Interviewer: A glutamine at the end of a target helix meets all three binding loops of the starting nanobody. It belongs to an RNase H superfamily protein from Murimonas intestini, and the sequence may cover just one domain.

The target is MITNGTGGVFVKKVKIYLESNVKSTRPIDGWCGYVIEAQVVRGGEVIDKTKEGFCFLKGRTANQMILEALWMALERFQKPSDITVFTDNIHISNSLHEGWPQRWQANGWRNTAGKQVKNSYLWQKVNEKMQPHLVHVEYTKCHPYKLWMQKEIQDRKKALSNENGCA

The starting nanobody is EVQLVESGGGLVQPGGSLRLSCAASGFTFSYYSMSWVRQAPGKGLEWVSYIYSSGSDGNYADSVKGRFTISRDNSKNTLYLQMNSLRAEDTASYYCARFNNYSRSGFVWGQGTLVTVSS

Computed backbone of the complex, before any changes:
Amino acid sequence: MITNGTGGVFVKKVKIYLESNVKSTRPIDGWCGYVIEAQVVRGGEVIDKTKEGFCFLKGRTANQMILEALWMALERFQKPSDITVFTDNIHISNSLHEGWPQRWQANGWRNTAGKQVKNSYLWQKVNEKMQPHLVHVEYTKCHPYKLWMQKEIQDRKKALSNENGCA
Amino acid sequence: EVQLVESGGGLVQPGGSLRLSCAASGFTFSYYSMSWVRQAPGKGLEWVSYIYSSGSDGNYADSVKGRFTISRDNSKNTLYLQMNSLRAEDTASYYCARFNNYSRSGFVWGQGTLVTVSS
């Protein structure tokens, strides 16, 4: 006798916030970053915890910077999670909201016109890392970490310029 | 209709081995990552392992790392769990689960197969 069931969700809810100082459709050098926020239990109490990362990348468009940040954030996960991704990048937000990476995988990474999906290599890397998770996206220009992340990127850009300059 | 059917459970002594299988039908198996989860008597569900849709690389709960190996054969629509060096605390019902990246209601479970580790 064979039966299927639909079980309740046992995975943690996790939020990923993505930012970049690259807003160009042309490749330029710049920074991207992420903040991962989750609740953990410590001593019987629920506590918010964050992990973050920032990276300098050469020759990336705005879309590529956000994809790279998302991939790096997903690399930090060891367990299946219920993830909500927050971004102000409309192309990434729409693609995730509509489930296009799953459709592209099923169609050999070709778009509806039969051409290779733009940035397909980065999308393949991101899609692979999303597979163990439930992934949702929310488009937003405002979130609790935005000013802090922008400040971190600014400070790291300044520090890099001092290292590469006449110091 | 989506179906996941686990098999291969049974009674085994500590230090022994078992291989669990999960036969999948009613969906395109190769599109989905798959997991094993378990429930010990009187306890909640515990995630054991997952494997990507391509069959490359898996990940494991700390409690089973080095002893359990997840694998899949997409040509046979089958998921496997090789369990070695079994311990009494591995006693549980083991369930095969399908992930759906874009839906909370997309976790689908089989009926389970009982593994009892006892002398």

Numbering runs sequentially along each chain, with no antibody scheme. What surrounds that glutamine?

Designer: It is the target's Q131, followed by P132 and a strand carrying L134 and V135. The site also includes P80 and an N-terminal stretch around F10. Every structure and outcome here comes from computation, with nothing measured at the bench.

Interviewer: The first design is Y50→P + Y102→F, in CDR2 and CDR3. How does it fare?

Designer: It is far less likely to bind, by the model. Originally the binder's Y50 lies against the target's P80 and P132, and its Y102 against the target's G99 and Q102. The variant has no reliable pose. Proline removes a broad ring and constrains the backbone, while phenylalanine only removes a hydroxyl, so I suspect the proline, but the two aren't separated.

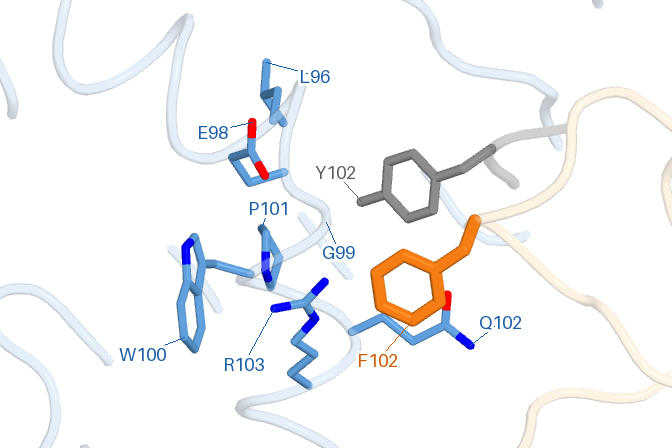
Y102→F is shown near the target's G99 and Q102, with the old side chain gray, the new one orange and target residues blue. These views use one predicted model apiece and draw its polar contacts as dashes; the description keeps to bonds found in a majority of the models.

Interviewer: What about Y32→Q + F107→D, in CDR1 and CDR3?

Designer: That pair is predicted to weaken binding greatly. The binder's Y32 only grazes the target's Q102, while F107 rests on the target's V11 and L134. The model can't place the variant with confidence. Burying a carboxylate against those hydrophobic residues would be costly, though losing Y32 could matter too.

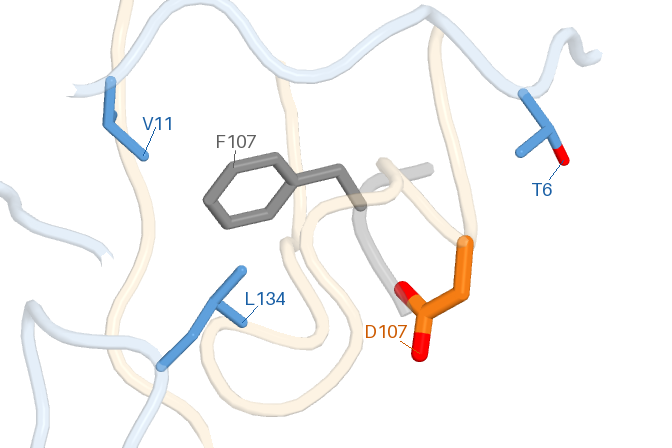
F107→D is laid onto the earlier pose, beside the target's T6, V11 and L134.

Interviewer: And Y50→V alone?

Designer: By the model, it is much less likely to bind, and no dependable pose emerges. Aromatic faces stack well on proline rings, and valine is probably too short to cover the target's P80 and P132 as tyrosine does. Both designs lacking this ring do badly.

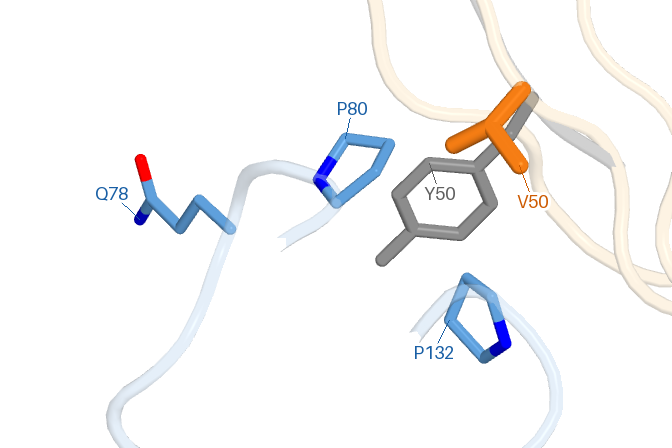
Y50→V appears with the target's Q78, P80 and P132.

Interviewer: What does S53→Y do in CDR2?

Designer: It is predicted to weaken binding sharply. The serine hydrogen-bonds to the target's Q105 and Q131, and its backbone also bonds to Q131. The variant's placement is uncertain, but I infer that a bulky ring doesn't fit where a small hydroxyl tucks against the helix.

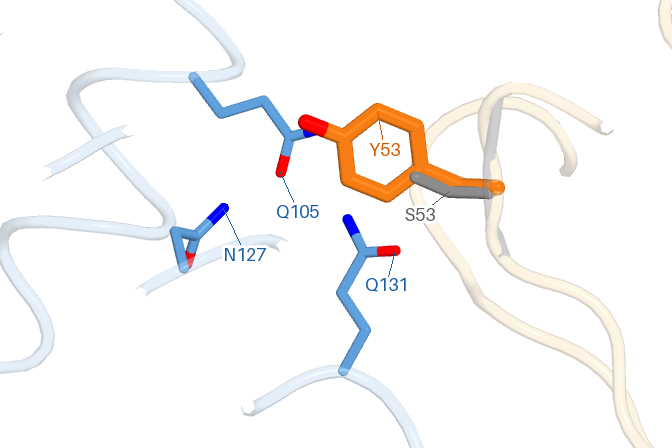
S53→Y is laid onto the earlier pose, near the target's Q105, N127 and Q131.

Interviewer: Further along CDR2, how does N59→T turn out?

Designer: This design is less likely to bind, by the model, though the drop is milder than the preceding ones. The asparagine hydrogen-bonds to the backbone of the target's Q78. Threonine is shorter and branched and may not reach, but there is no trustworthy pose to confirm that.

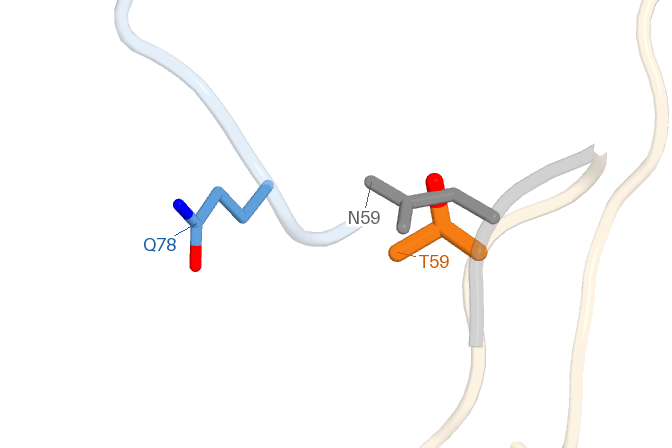
N59→T is shown beside the target's Q78.

Interviewer: Still in that loop, what of Y52→Q?

Designer: The model makes binding far less likely. The tyrosine spreads across the target's E128, Q131 and P132, and with glutamine no clear pose forms. A flexible amide presumably can't replace that flat surface. The starting nanobody remains the current lead.

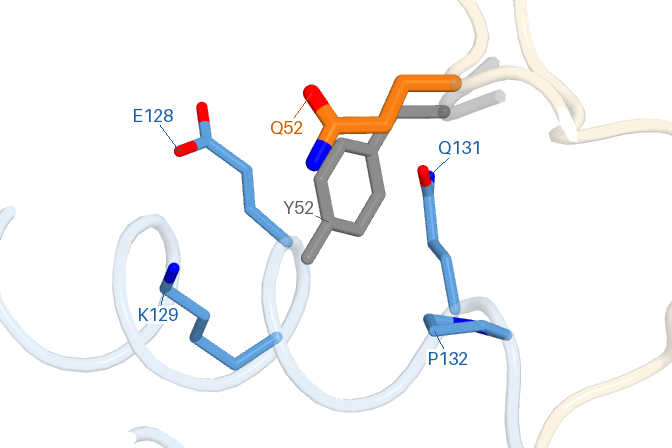
Y52→Q appears with the target's E128, K129, Q131 and P132.

Interviewer: How does F99→W, in CDR3, compare?

Designer: Predicted binding is essentially unchanged. Tryptophan keeps phenylalanine's contacts with the target's P80 and P132 and adds V11, while the binder's W109 loses the target's F10. The gain and loss may cancel, and the substitution isn't kept.

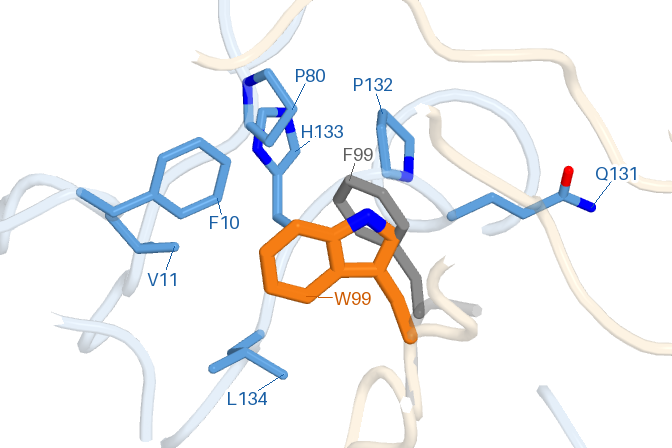
F99→W is shown among target residues including V11, P80 and P132.

Interviewer: Next is Y31→L + N101→V, in CDR1 and CDR3. What happens?

Designer: Together they are predicted to strengthen binding. The binder's Y31 touches the target's A106, and leucine touches both Q105 and A106. At binder position 101, valine keeps asparagine's contact with Q131 and its backbone-to-backbone hydrogen bond with V135, and adds packing against M130 and V135. Nonpolar side chains seem to suit both spots, although this design can't divide the credit. It becomes the current lead.

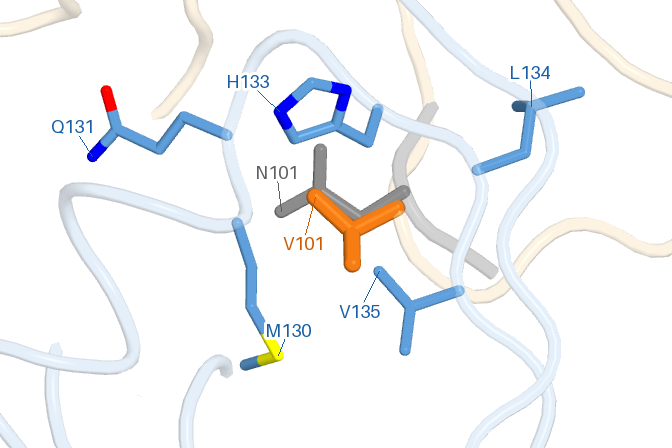
N101→V appears with the target's M130, Q131 and V135.

Interviewer: On that background, what does S33→A do in CDR1?

Designer: It makes binding more likely, by the model. In the current lead, serine sits against the target's Q131 and hydrogen-bonds to its backbone. Alanine keeps only the packing, and the binder's F99 loses the target's H133, so the contacts don't explain the gain. Perhaps the hydroxyl's bond doesn't repay the cost of shedding water. A33 is carried forward.

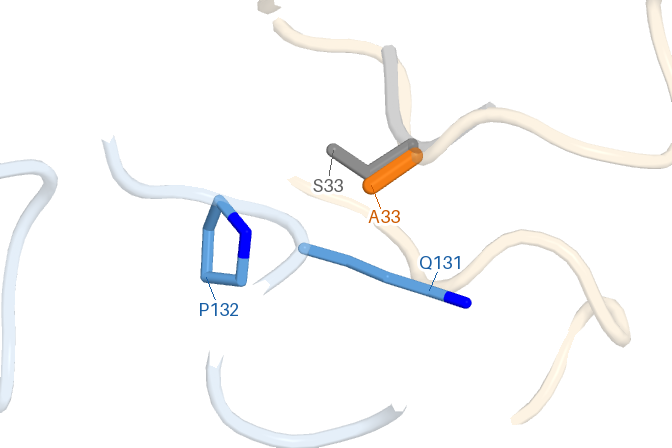
S33→A is shown beside the target's Q131 and P132.

Interviewer: And F107→I?

Designer: Isoleucine is predicted to strengthen binding, and it joins the current lead. By this stage the phenylalanine merely brushes the target's T3 and N4. Isoleucine settles against the target's F10, and the binder's F99 picks up H133 and L134. A compact hydrophobic side chain may let this patch close more snugly, which also fits the poor showing of the design carrying aspartate here.

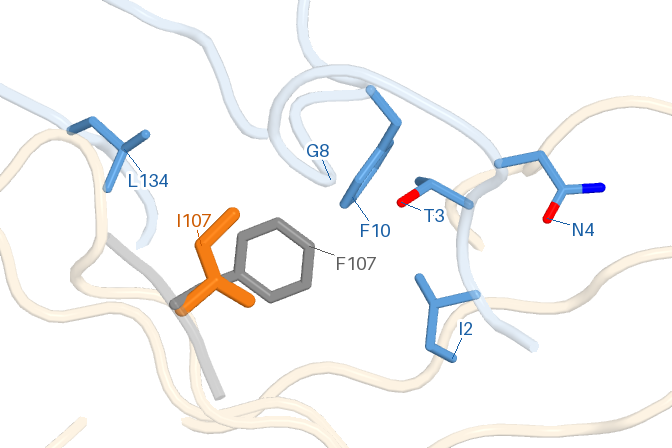
F107→I appears with the target's T3, N4, F10 and L134.

Interviewer: What comes of Y102→R?

Designer: This design is more likely to bind, by the model. The tyrosine lies on the target's L96, G99, P101 and Q102. Arginine keeps G99 and hydrogen-bonds to the backbone of H97, despite approaching the target's positively charged R103. The pose also shifts: the binder's W47 gains V9 and V11 and its Y50 gains K79, while its V37 and L45 leave F10 and its Y32 leaves Q102. The benefit could come from the new bond or the resettling. R102 stays in the current lead.

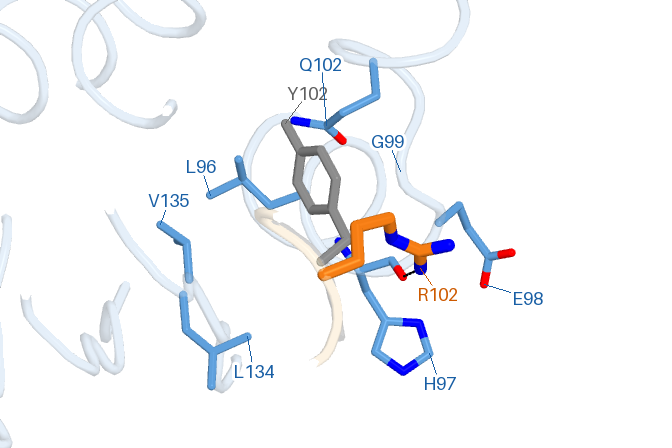
Y102→R is shown near the target's L96, H97, G99 and Q102.

Interviewer: Returning to CDR2, how about S53→N?

Designer: Predicted binding holds about level. Serine's hydrogen bonds to the target's Q131 go, and asparagine only skims E128 and Q131. However, the backbones of the binder's L31 and A33 now bond to Q131, which may compensate. A modest polar side chain seems tolerable where tyrosine isn't, but the current lead keeps serine.

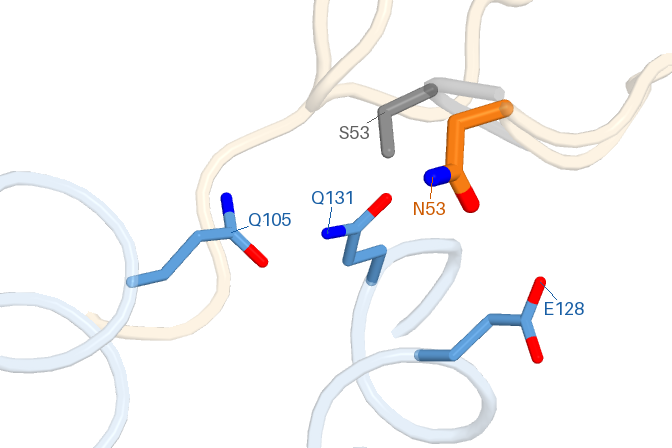
S53→N appears with the target's Q105, E128 and Q131.

Interviewer: What does the model say of F99→L?

Designer: Binding is about as likely as before. Phenylalanine now touches the target's V9, F10, P80 and P132, and leucine retains only P132. New hydrogen bonds, from the binder's S53 to Q105 and from its Y60 backbone and D62 to Q78, may offset that. Given the tryptophan result, this position appears to accept hydrophobic side chains of varied size. F99 stays.

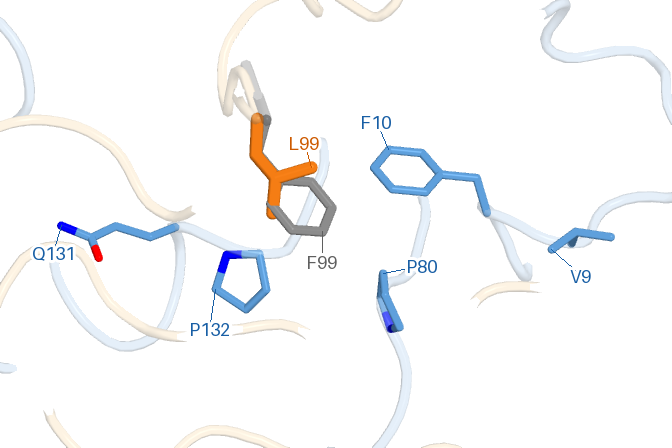
F99→L is shown with the target's V9, F10, P80 and P132.

Interviewer: How does V101→N + R104→Y fare, both in CDR3?

Designer: It is predicted to weaken binding greatly. Asparagine keeps the backbone bond to the target's V135 and adds one to Q131's backbone, but gives up valine's packing on M130, Q131 and V135. The binder's R104 forms a salt bridge with the target's D82 and a hydrogen bond to G7's backbone. Tyrosine trades those for a backbone bond to V11 and wider packing on V9, V11 and L134, while the binder's W47 loses V9 and V11. The missing salt bridge is a plausible cause, but either substitution could be responsible.

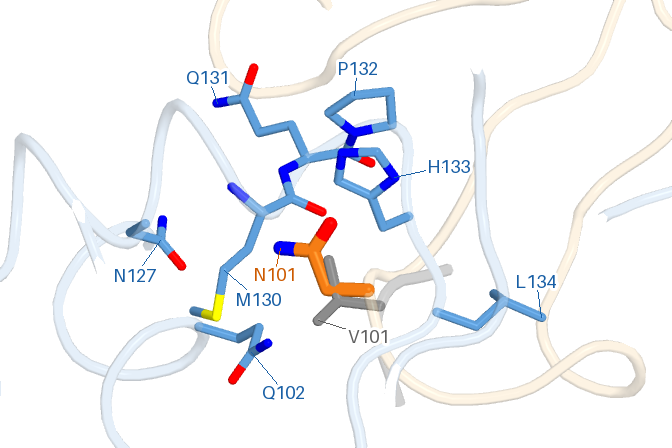
V101→N appears with the target's Q102, M130 and Q131.

Interviewer: And S103→T, in the same loop?

Designer: By the model, that design is far less likely to bind. The binder's serine hardly touches the target's L134, and threonine makes no lasting contact, so the local contacts explain little. The pose shifts, with the binder's W47 leaving V9 and V11 and its V37 and L45 returning to F10. The added branch may alter the shape of CDR3.

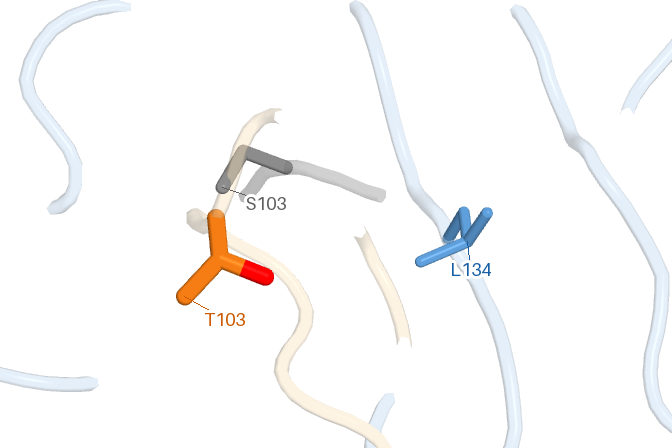
S103→T is shown near the target's L134.

Interviewer: What about L31→Y, restoring the starting residue?

Designer: The reversal is predicted to weaken binding. Leucine rests on the target's Q105 and A106. Tyrosine keeps Q105 and gains a backbone hydrogen bond there, but loses A106, and the binder's W47 loses V11. Leucine apparently fits this helix surface better, which suggests it contributes to the earlier paired gain. It stays.

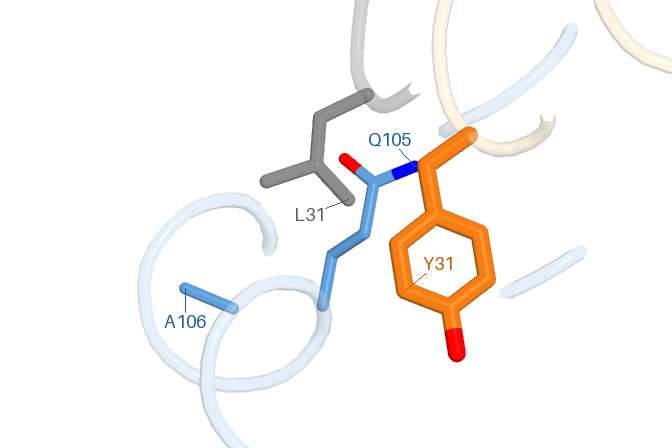
L31→Y appears beside the target's Q105 and A106.

Interviewer: Which design comes out best overall?

Designer: The one carrying Y31→L + S33→A + N101→V + Y102→R + F107→I. By the model it is far more likely to bind than the start, and its interface is confidently predicted.

Its sequence is EVQLVESGGGLVQPGGSLRLSCAASGFTFSLYAMSWVRQAPGKGLEWVSYIYSSGSDGNYADSVKGRFTISRDNSKNTLYLQMNSLRAEDTASYYCARFNVRSRSGIVWGQGTLVTVSS

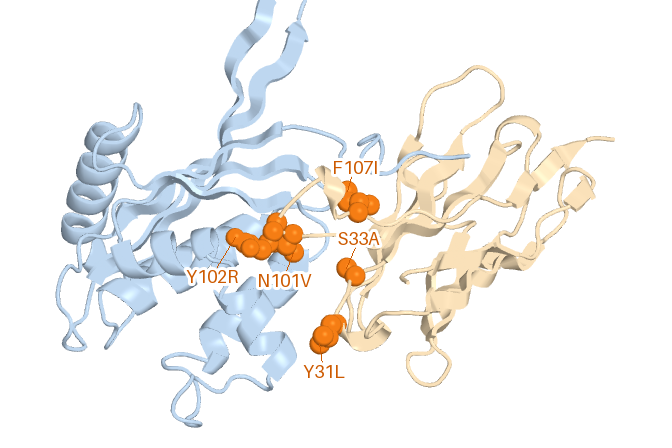
The whole final complex shows the target in pale blue and the binder in pale orange, with side chains that differ from the start as orange spheres.

Interviewer: So what does this target want from a binder?

Designer: The predictions favor aromatic rings at binder positions 50 and 52, covering the target's P80, Q131 and P132. Around Q131 they favor alanine at binder position 33 and a small polar residue at 53. Aliphatic side chains suit 31, against Q105 and A106, and 107, against F10, and probably 101, which also pairs its backbone with V135. Binder position 99 takes a range of hydrophobic residues.

Among the polar positions, they favor the binder's N59 near Q78, its R102 reaching H97's backbone and, less certainly, its R104 paired with D82. They argue against stripping the CDR2 rings, adding bulk at binder position 53, putting threonine at 59 or 103 and, tentatively, placing an acid at 107.